The target is a DUF3168 domain-containing protein.

Target sequence: MANHIRQQIRERAGTVLTGLTTTGSNVFETRIYPLENTNLPALVIYTKNETSEPIVISTNRLMSRELELIVEVYVKQTSNFDDQVDKICKEVEVAISADTTLNSLAKDCFLQSTEIEYNTEGEQPLSYAVLTFLTNYYVQETAPDVAV

Starting antibody Fv, numbered sequentially along each chain: VH: DVQLQESGPSLVKPSQTLSLTCSVTGDSVTAIAWSWIRKFPGNRLEYMGYVATDGNAHYNPSLKSRISITRDTSKNQYYLDLNSVTTEDTATYYCANRLLDYWGQGTLVTVSA VL: DIVLTQSPATLSVTPGNSVSLSCRASQSVESKLHWYQQKSHESPRLLIKYADTLQSGIPSRFSGSGSGTDFTLSINSVETEDFGMYFCQQDEERLPTFGGGTKLEIK

Modelled complex:
């Protein structure tokens, strides 16, 4: 039995986003790992809210799901951190747009919003952006491990 | 299902350029980053470099003056060029994805006069 | 550059016994340490990712542990199909590097 499509989507995003010019291998699929200066700049990838809607009325419904795929961008605070954040966001956006079906796991994946925050610093990486990709995929109700 | 297949010459003369092709099926050469690795006689593995999704290449510093990794999106292929080879470049060459969980079968390239 | 030192270089074992293979990094790689098996005439095969996570399709007799600089690959009850080369690989800094390998052979 395969993993849930939502998990496969998150993992595919990790594969797509590993090896970008600015962040390299600093791609993490969990929020529990503390980020230190040696891990920066970095991407953190996770899924958030998901809504589900039946497309047909049947006993094994075809479900349309809209999933928030989150990519957080972390940088070390420097005199040009805005430029670094924007450079990384560009790299992420270009990479996702080159694979909008996430290897056929989804029907579409597009940037819904970008939120940029600045930390006053002293502890964690201080500047970051949150990119929310709205990801549409279909599964039959009884098989959430198989993309339709 | 991702499949990788190396192709190119098995024999190259010293001072020439070693040129290899990796053909990718089951994924896109532009969707993720792709790597070249080589294994020397004596079982030492060396990571040579990768091409990122933005088309920029990243090279092992020991090779940076001699290596080029490029791609062709229309053929879904990516390439290794290694200039000015010596007998020390004799190795089995592998293509793989950047995460190194998919590998080609490898191709032995011998550098000799 | 991060150097990975694997020990022992060769490990002879009777099938059915358990073994442990060591990989030591010259500086911390945190948990970005992966293990590969390579049998004769085959490509490397990923066994363990991120120090302790078993790759899909790999038998549960394989396990990994460690963090930082010291890592271990364990094989519980070695089978005849397990003989071959084992490599560790780090992905913490710049580009991946590999250990020198451990040859697992029949005693």
């Amino acid at each position: 039995m395969a993993n849930h499509i939502r998990q496969q989507i998150r993992e595919r995003a990790g594969t797509v986003l590993t090896g970008l010019t600015t962040t390299g291998s600093n791609v993490f699929e969990t929020r529990i790992y503390p980020l230190e200066n040696t891990n920066l700049p970095a991407l953190v990838i996770y899924t958030k809210n998901e809504t589900s809607e039946p497309i047909v009325i049947s006993t094994n419904r075809l479900m349309s799901r809209e999933l928030e795929l989150i990519v957080e961008v972390y940088v070390k605070q420097t005199s040009n951190f805005d430029d670094q954040v924007d450079k990384i966001c560009k790299e992420v956006e270009v990479a996702i747009s080159a694979d909008t079906t996430l290897n056929s796991l989804a029907k579409d994946c597009f940037l819904q919003s970008t939120e940029i925050e600045y930390n006053t610093e002293g502890e964690q990486p201080l500047s970051y952006a949150v990119l929310t990709f709205l990801t549409n995929y279909y599964v039959q109700e009884t098989a959430p491990d198989v993309a339709v | 299902d991702v499949q990788l297949q190396e192709s190119g010459p098995s024999l190259v003369k010293p001072s020439q350029t070693l040129s290899l092709t990796c053909s990718v099926t089951g994924d896109s050469v532009t969707a993720i980053a792709w790597s070249w690795i080589r294994k020397f006689p004596g079982n030492r593995l060396e990571y040579m470099g990768y091409v990122a999704t933005d088309g920029n290449a990243h090279y092992n510093p020991s090779l940076k003056s001699r290596i080029s990794i490029t791609r062709d999106t229309s053929k879904n292929q990516y390439y290794l060029d290694l200039n000015s080879v010596t007998t020390e470049d004799t190795a089995t060459y592998y293509c793989a994805n950047r995460l190194l969980d998919y590998w080609g079968q490898g191709t032995l390239v011998t550098v000799s006069a | 550059d991060i150097v990975l030192t694997q020990s022992p270089a060769t490990l002879s074992v009777t099938p059915g016994n358990s073994v442990s293979l060591s990989c030591r990094a010259s500086q911390s790689v945190e948990s970005k340490l992966h293990w590969y098996q390579q049998k004769s005439h085959e490509s490397p095969r990923l066994l363990i990712k991120y120090a302790d996570t078993l790759q899909s399709g790999i038998p549960s007799r394989f396990s990994g542990s460690g963090s930082g600089t010291d890592f271990t690959l364990s094989i519980n009850s070695v089978e005849t199909e397990d003989f071959g080369m084992y490599f560790c690989q780090q992905d913490e800094e710049r580009l991946p590097t590999f250990g020198g390998g451990t040859k697992l052979e029949i005693k």

All structures and binding effects here are predictions drawn from modelled interfaces, not measurements.

## Mutant 1: heavy-chain Gly26Tyr

Think of heavy-chain Gly26Tyr as a large downgrade to predicted binding. This CDR-H1 glycine only grazes target Asn103, and with tyrosine the complex cannot be modelled reliably. The loop may need glycine's flexibility or lack room for a ring.

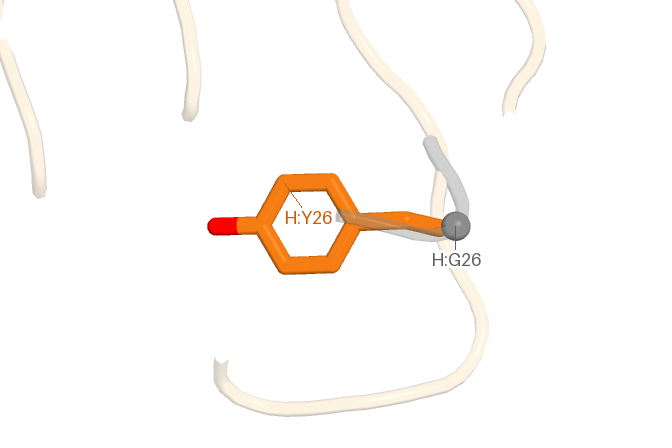
Heavy-chain Gly26Tyr is overlaid on the parent pose, old side chain gray and new orange, with no target residue (blue in close-ups) near enough to draw. Dashes in these pictures mark polar contacts in a single prediction; the text goes by what most predictions agree on, which may be fewer bonds.

## Mutant 2: heavy-chain Ala33Val

With heavy-chain Ala33Val, the antibody is predicted to bind far less tightly. The CDR-H1 alanine lightly touches target Thr18, while valine leaves no dependable binding mode. Its branched side chain probably needs more space than this spot offers.

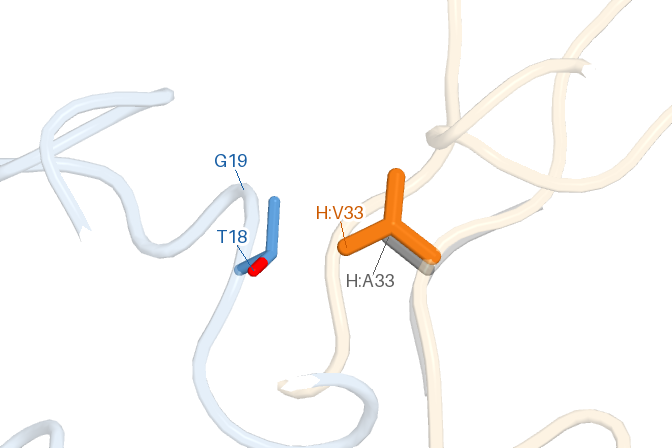
Heavy-chain Ala33Val is shown with target Thr18 and Gly19.

## Mutant 3: heavy-chain Thr30Gln + Asp54Arg

Introducing Thr30Gln + Asp54Arg into the heavy chain sharply lowers predicted affinity. In the parent sequence, Thr30 of CDR-H1 brushes target Ala98, and Asp54 of CDR-H2 hydrogen-bonds to target Thr21 near the like-charged target Glu91. Arginine could in principle complement that glutamate, yet the mutant has no reliable placement. Neither edit can be blamed alone.

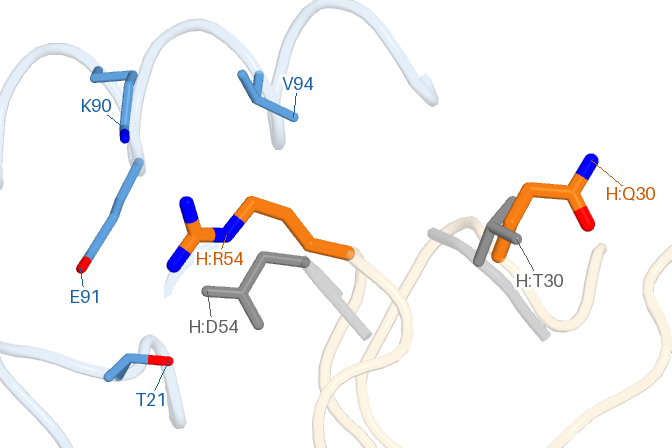
Heavy-chain Thr30Gln + Asp54Arg is overlaid on the parent pose, with target Thr21, Lys90, Glu91 and Val94.

## Mutant 4: heavy-chain Tyr50Glu

The edit is heavy-chain Tyr50Glu, and the predicted hold on the target is about the same. The CDR-H2 tyrosine rests against target Gly19 and hydrogen-bonds to its backbone, whereas glutamate hardly reaches it. The contacts do not explain why this loss is tolerated. The parent sequence keeps tyrosine.

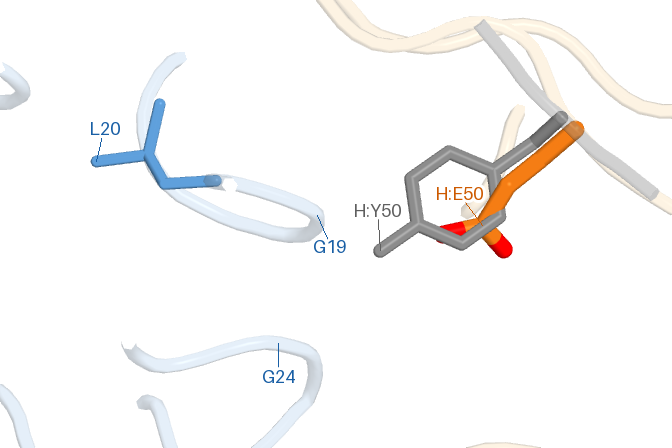
Heavy-chain Tyr50Glu is shown with target Gly19, Leu20 and Gly24.

## Mutant 5: light-chain Lys32Ser

Light-chain Lys32Ser counts as a major downgrade to modelled binding. The CDR-L1 lysine hydrogen-bonds to target Asn26 and lies against target Phe28. With serine no convincing complex emerges, plausibly because it is too short to reach this loop.

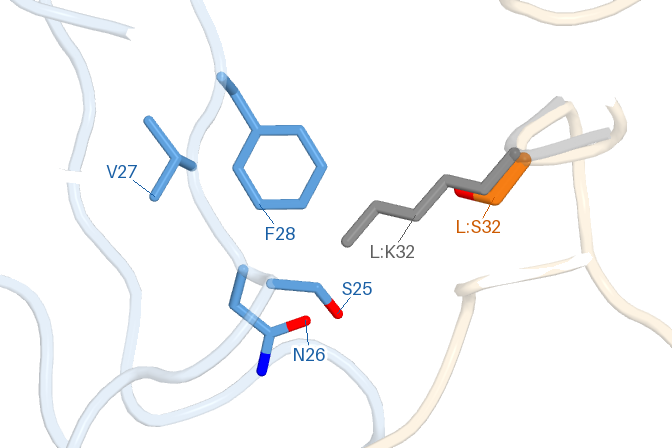
Light-chain Lys32Ser is overlaid on the parent pose, with target Ser25, Asn26, Val27 and Phe28.

## Mutant 6: heavy-chain Asp54Lys

With heavy-chain Asp54Lys, the antibody is expected to bind much less tightly. Replacing the aspartate that bonds to target Thr21 is enough by itself to leave the docking uncertain. Target Glu91 might seem to invite a positive charge, but target Lys90 is also nearby, so a long cationic side chain may fit poorly.

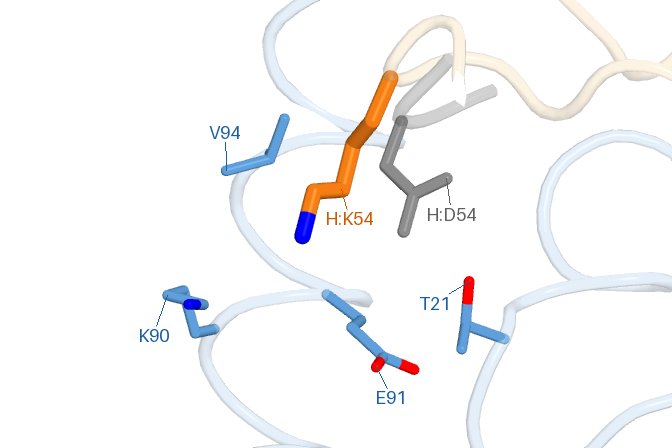
Heavy-chain Asp54Lys is overlaid on the parent pose, with target Thr21, Lys90, Glu91 and Val94.

## Mutant 7: heavy-chain Ala52Leu

Introducing Ala52Leu into the heavy chain greatly lowers computed affinity. The CDR-H2 alanine just meets target Gly19 and Thr21, and the leucine mutant finds no trustworthy fit. Light contact here probably reflects a small residue in a tight space.

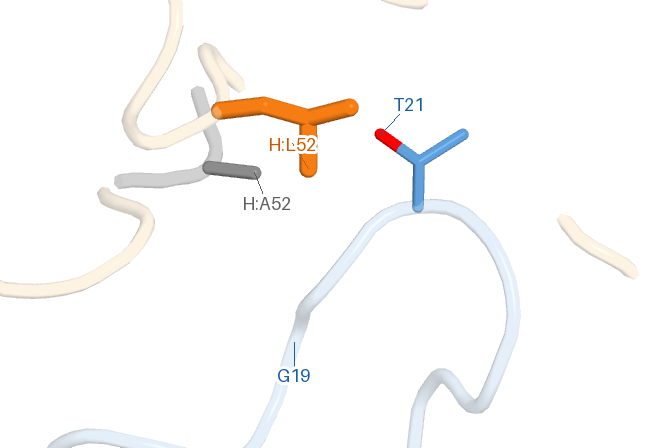
Heavy-chain Ala52Leu is shown with target Gly19 and Thr21.

## Mutant 8: heavy-chain Ala31Leu + Asp54Gln

The edits are heavy-chain Ala31Leu + Asp54Gln, and the predicted hold is far looser. Ala31 of CDR-H1 sits against target Asp99 and Asp54 bonds to target Thr21, but the mutant cannot be placed with confidence. Crowding by leucine, the loss of aspartate, or both could be responsible. The starting design remains the parent sequence.

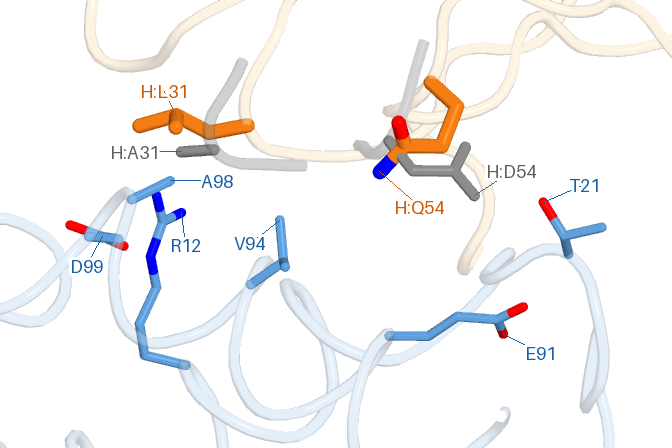
Heavy-chain Ala31Leu + Asp54Gln is shown with target residues including Thr21, Glu91, Ala98 and Asp99.

## Mutant 9: light-chain Glu30Leu + Glu92Trp

Think of light-chain Glu30Leu + Glu92Trp as an upgrade to predicted binding. In CDR-L1, Glu30 hydrogen-bonds to target Tyr33 and Asn39 but lies near target Glu36, whereas leucine merely brushes Asn39. In CDR-L3, Glu92 makes only glancing contacts, whereas Trp92 leans on target Thr38 and Asn39 and bonds through its backbone to target Ser25.

Light-chain Glu93 also gains a backbone bond to Ser25, and light-chain Lys32 switches its bond from target Asn26 to the backbone of target Val27. Reduced charge repulsion and a better-seated loop may both contribute, though the edits are not tested separately. This mutant becomes the parent sequence.

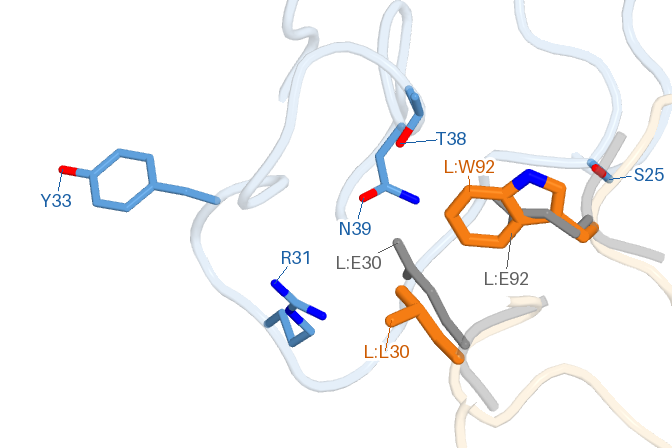
Light-chain Glu30Leu + Glu92Trp is shown with target Ser25, Arg31, Tyr33, Thr38 and Asn39.

## Mutant 10: heavy-chain Tyr50His

With heavy-chain Tyr50His, the modelled antibody binds far less tightly. Histidine gives up tyrosine's packing and hydrogen bond at target Gly19. Light-chain Arg94 also loses its bonds to the backbone of target Leu20 and Thr21, although light-chain Trp92 gains contact with target Phe28. Since glutamate is tolerated here in the earlier parent sequence, the disturbance at Arg94 may matter more than the loss at Gly19.

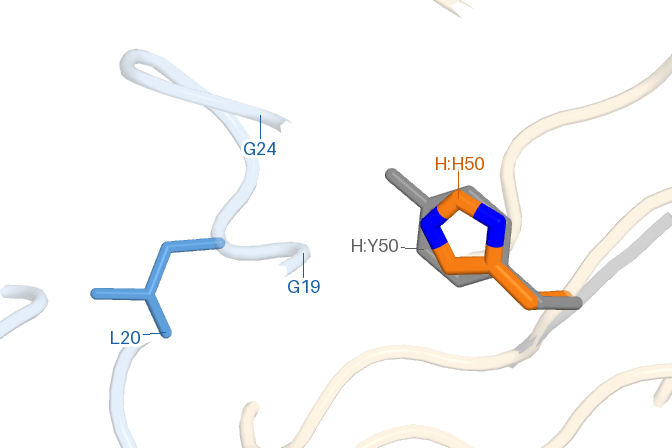
Heavy-chain Tyr50His is shown with target Gly19, Leu20 and Gly24.

## Mutant 11: light-chain Arg94Pro

Introducing Arg94Pro into the light chain lowers predicted affinity. The CDR-L3 arginine donates hydrogen bonds to the backbone of target Leu20 and Thr21, while proline has no donor and only skims target Ser25. Heavy-chain Asn56 also loses its bond to Thr21. New packing between light-chain Trp92 and target Phe28 apparently fails to compensate, and arginine stays.

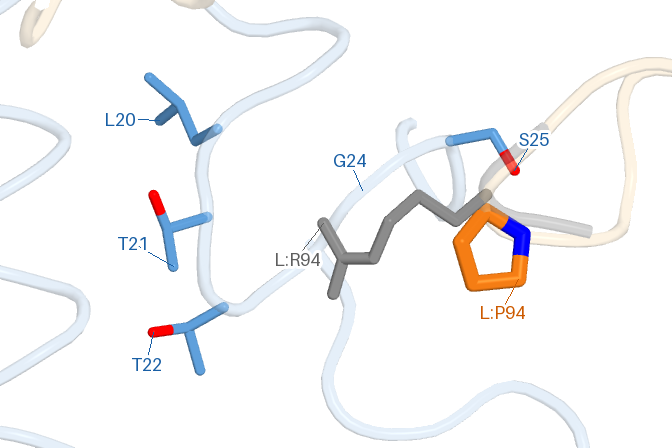
Light-chain Arg94Pro is shown with target Leu20, Thr21, Thr22, Gly24 and Ser25.

## Mutant 12: light-chain Trp92Met

The edit is light-chain Trp92Met, and the computed hold is tighter. Methionine keeps the backbone bond to target Ser25 but lacks tryptophan's packing against target Thr38 and Asn39, and light-chain Lys32 no longer rests on target Phe28. These losses do not explain the gain, though a slimmer, flexible side chain may let the loop settle more easily. The edit joins the parent sequence.

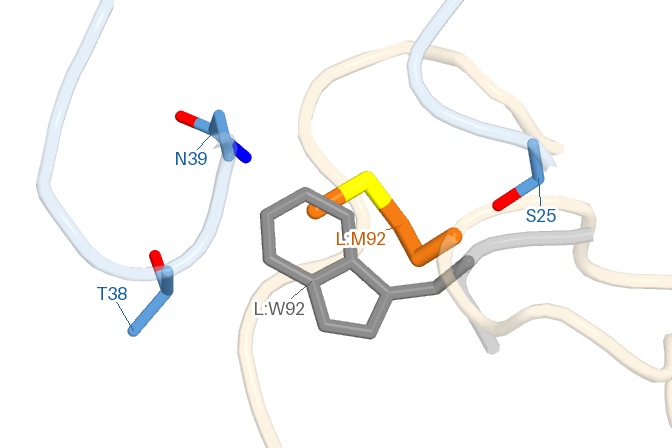
Light-chain Trp92Met is shown with target Ser25, Thr38 and Asn39.

## Mutant 13: heavy-chain Asp27Gln

Think of heavy-chain Asp27Gln as a downgrade to expected binding. The CDR-H1 aspartate forms a salt bridge with target Arg12, which glutamine reduces to a hydrogen bond. The negative charge itself seems valuable, and aspartate stays.

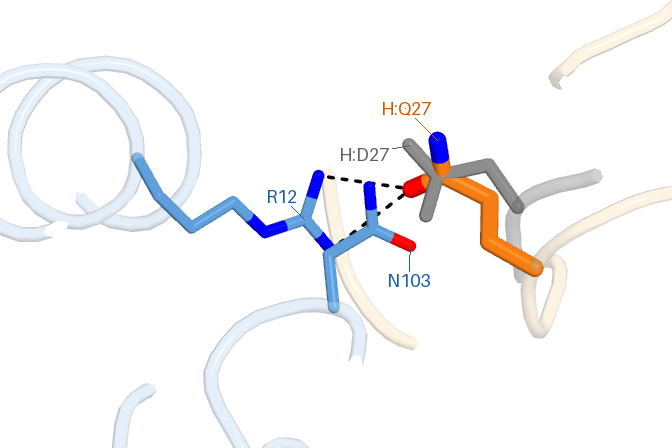
Heavy-chain Asp27Gln is shown with target Arg12 and Asn103.

## Mutant 14: heavy-chain Thr53Tyr

With heavy-chain Thr53Tyr, the antibody is predicted to bind about as tightly as before. The CDR-H2 threonine makes only faint contacts, while tyrosine nestles against target Leu20, Val94 and Ala95 and bonds to the backbone of target Glu91. Heavy-chain Asp54 meanwhile loses its bond to target Thr21, so the cost of accommodating the ring may offset its contacts. The edit is not carried forward.

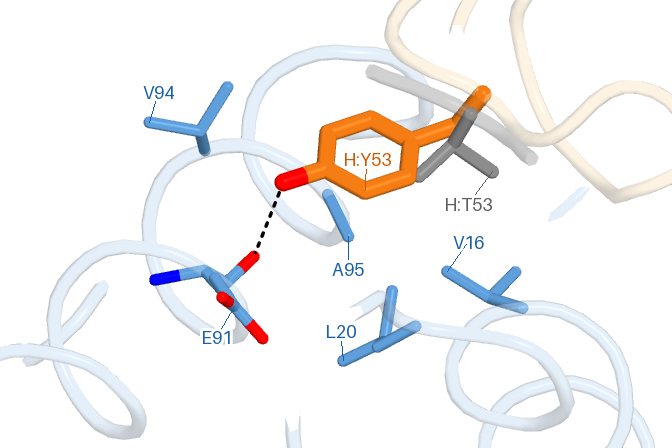
Heavy-chain Thr53Tyr is shown with target Val16, Leu20, Glu91, Val94 and Ala95.

## Mutant 15: heavy-chain Arg98Ile

Introducing Arg98Ile into the heavy chain raises predicted affinity. Both residues press against target Thr18 from CDR-H3, but isoleucine may do so without the cost of partly burying a charge. Elsewhere, the backbone of heavy-chain Gly26 gains a bond to target Asn103, and that of light-chain Asp91 regains its starting bond to target Ser25. The edit enters the parent sequence.

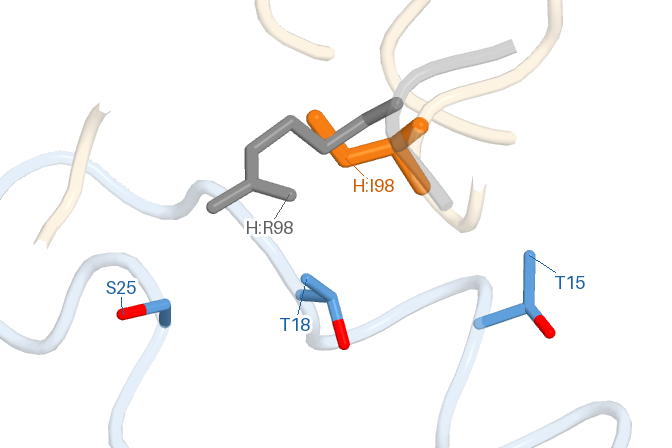
Heavy-chain Arg98Ile is shown with target Thr15, Thr18 and Ser25.

## Mutant 16: heavy-chain Asn56Ser

The edit is heavy-chain Asn56Ser, and the modelled hold is essentially unchanged. In this parent sequence the CDR-H2 asparagine only grazes target Thr21, as does serine. Heavy-chain Asp54 loses its bond to Thr21 at no clear cost, which suggests that this bond alone does not explain the sensitivity of position 54. Asparagine stays.

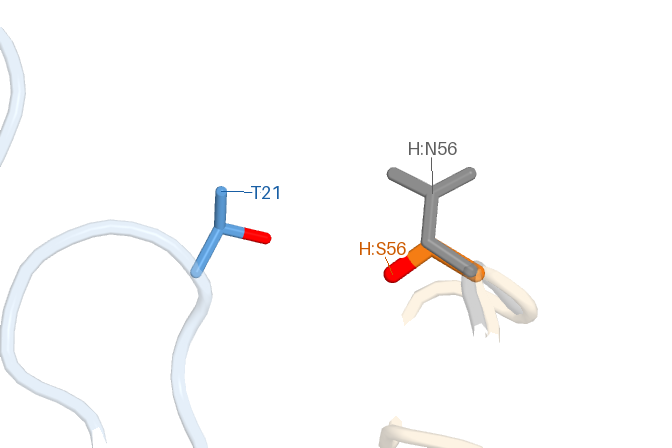
Heavy-chain Asn56Ser is shown with target Thr21.

## What the predictions favor

The best design carries heavy-chain Arg98Ile and light-chain Glu30Leu + Glu92Met. Its interface is modelled with confidence, and its predicted binding is far better than that of the starting antibody.

Final sequence: VH: DVQLQESGPSLVKPSQTLSLTCSVTGDSVTAIAWSWIRKFPGNRLEYMGYVATDGNAHYNPSLKSRISITRDTSKNQYYLDLNSVTTEDTATYYCANILLDYWGQGTLVTVSA VL: DIVLTQSPATLSVTPGNSVSLSCRASQSVLSKLHWYQQKSHESPRLLIKYADTLQSGIPSRFSGSGSGTDFTLSINSVETEDFGMYFCQQDMERLPTFGGGTKLEIK

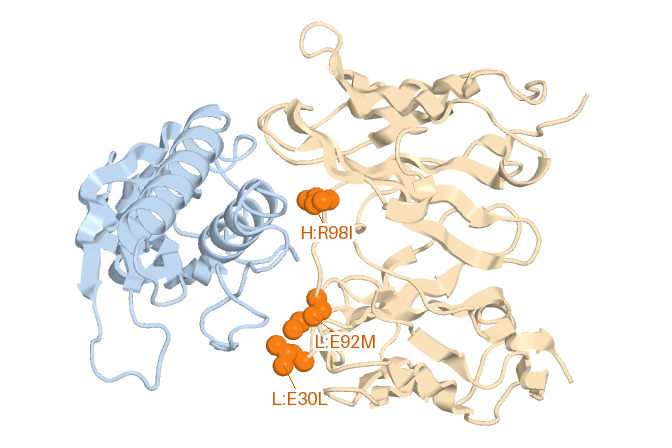
The final complex is shown with the target pale blue, the antibody pale orange and side chains that differ from the start as orange spheres.

The predictions favor a binder that combines nonpolar packing with backbone hydrogen bonds. Aliphatic side chains at heavy-chain Ile32, Ile98 and Leu99 cover target Thr15, Val16 and Thr18, while an acidic heavy-chain Asp27 pairs with target Arg12. Heavy-chain Ala31 rests on target Asp99, and heavy-chain Tyr50 and Asp54 bond to target Gly19 and Thr21, respectively.

On the light chain, long hydrogen-bond donors are preferred at Lys32 and Arg94, which reach the target backbone at Ser25 and at Leu20 and Thr21, respectively. The backbone of light-chain residues 91 to 93 also engages target Ser25. Uncharged residues at light-chain 30 and 92 are favored as a pair over glutamates, with methionine ahead of tryptophan at 92.

The models argue against enlarging heavy-chain Gly26, Ala33 or Ala52, placing a positive charge at heavy-chain 54 or histidine at heavy-chain 50, and neutralizing heavy-chain Asp27. Extra contacts alone do not ensure better predicted binding, so keep small residues where the fit seems close and preserve the side chains that reach the target's backbone.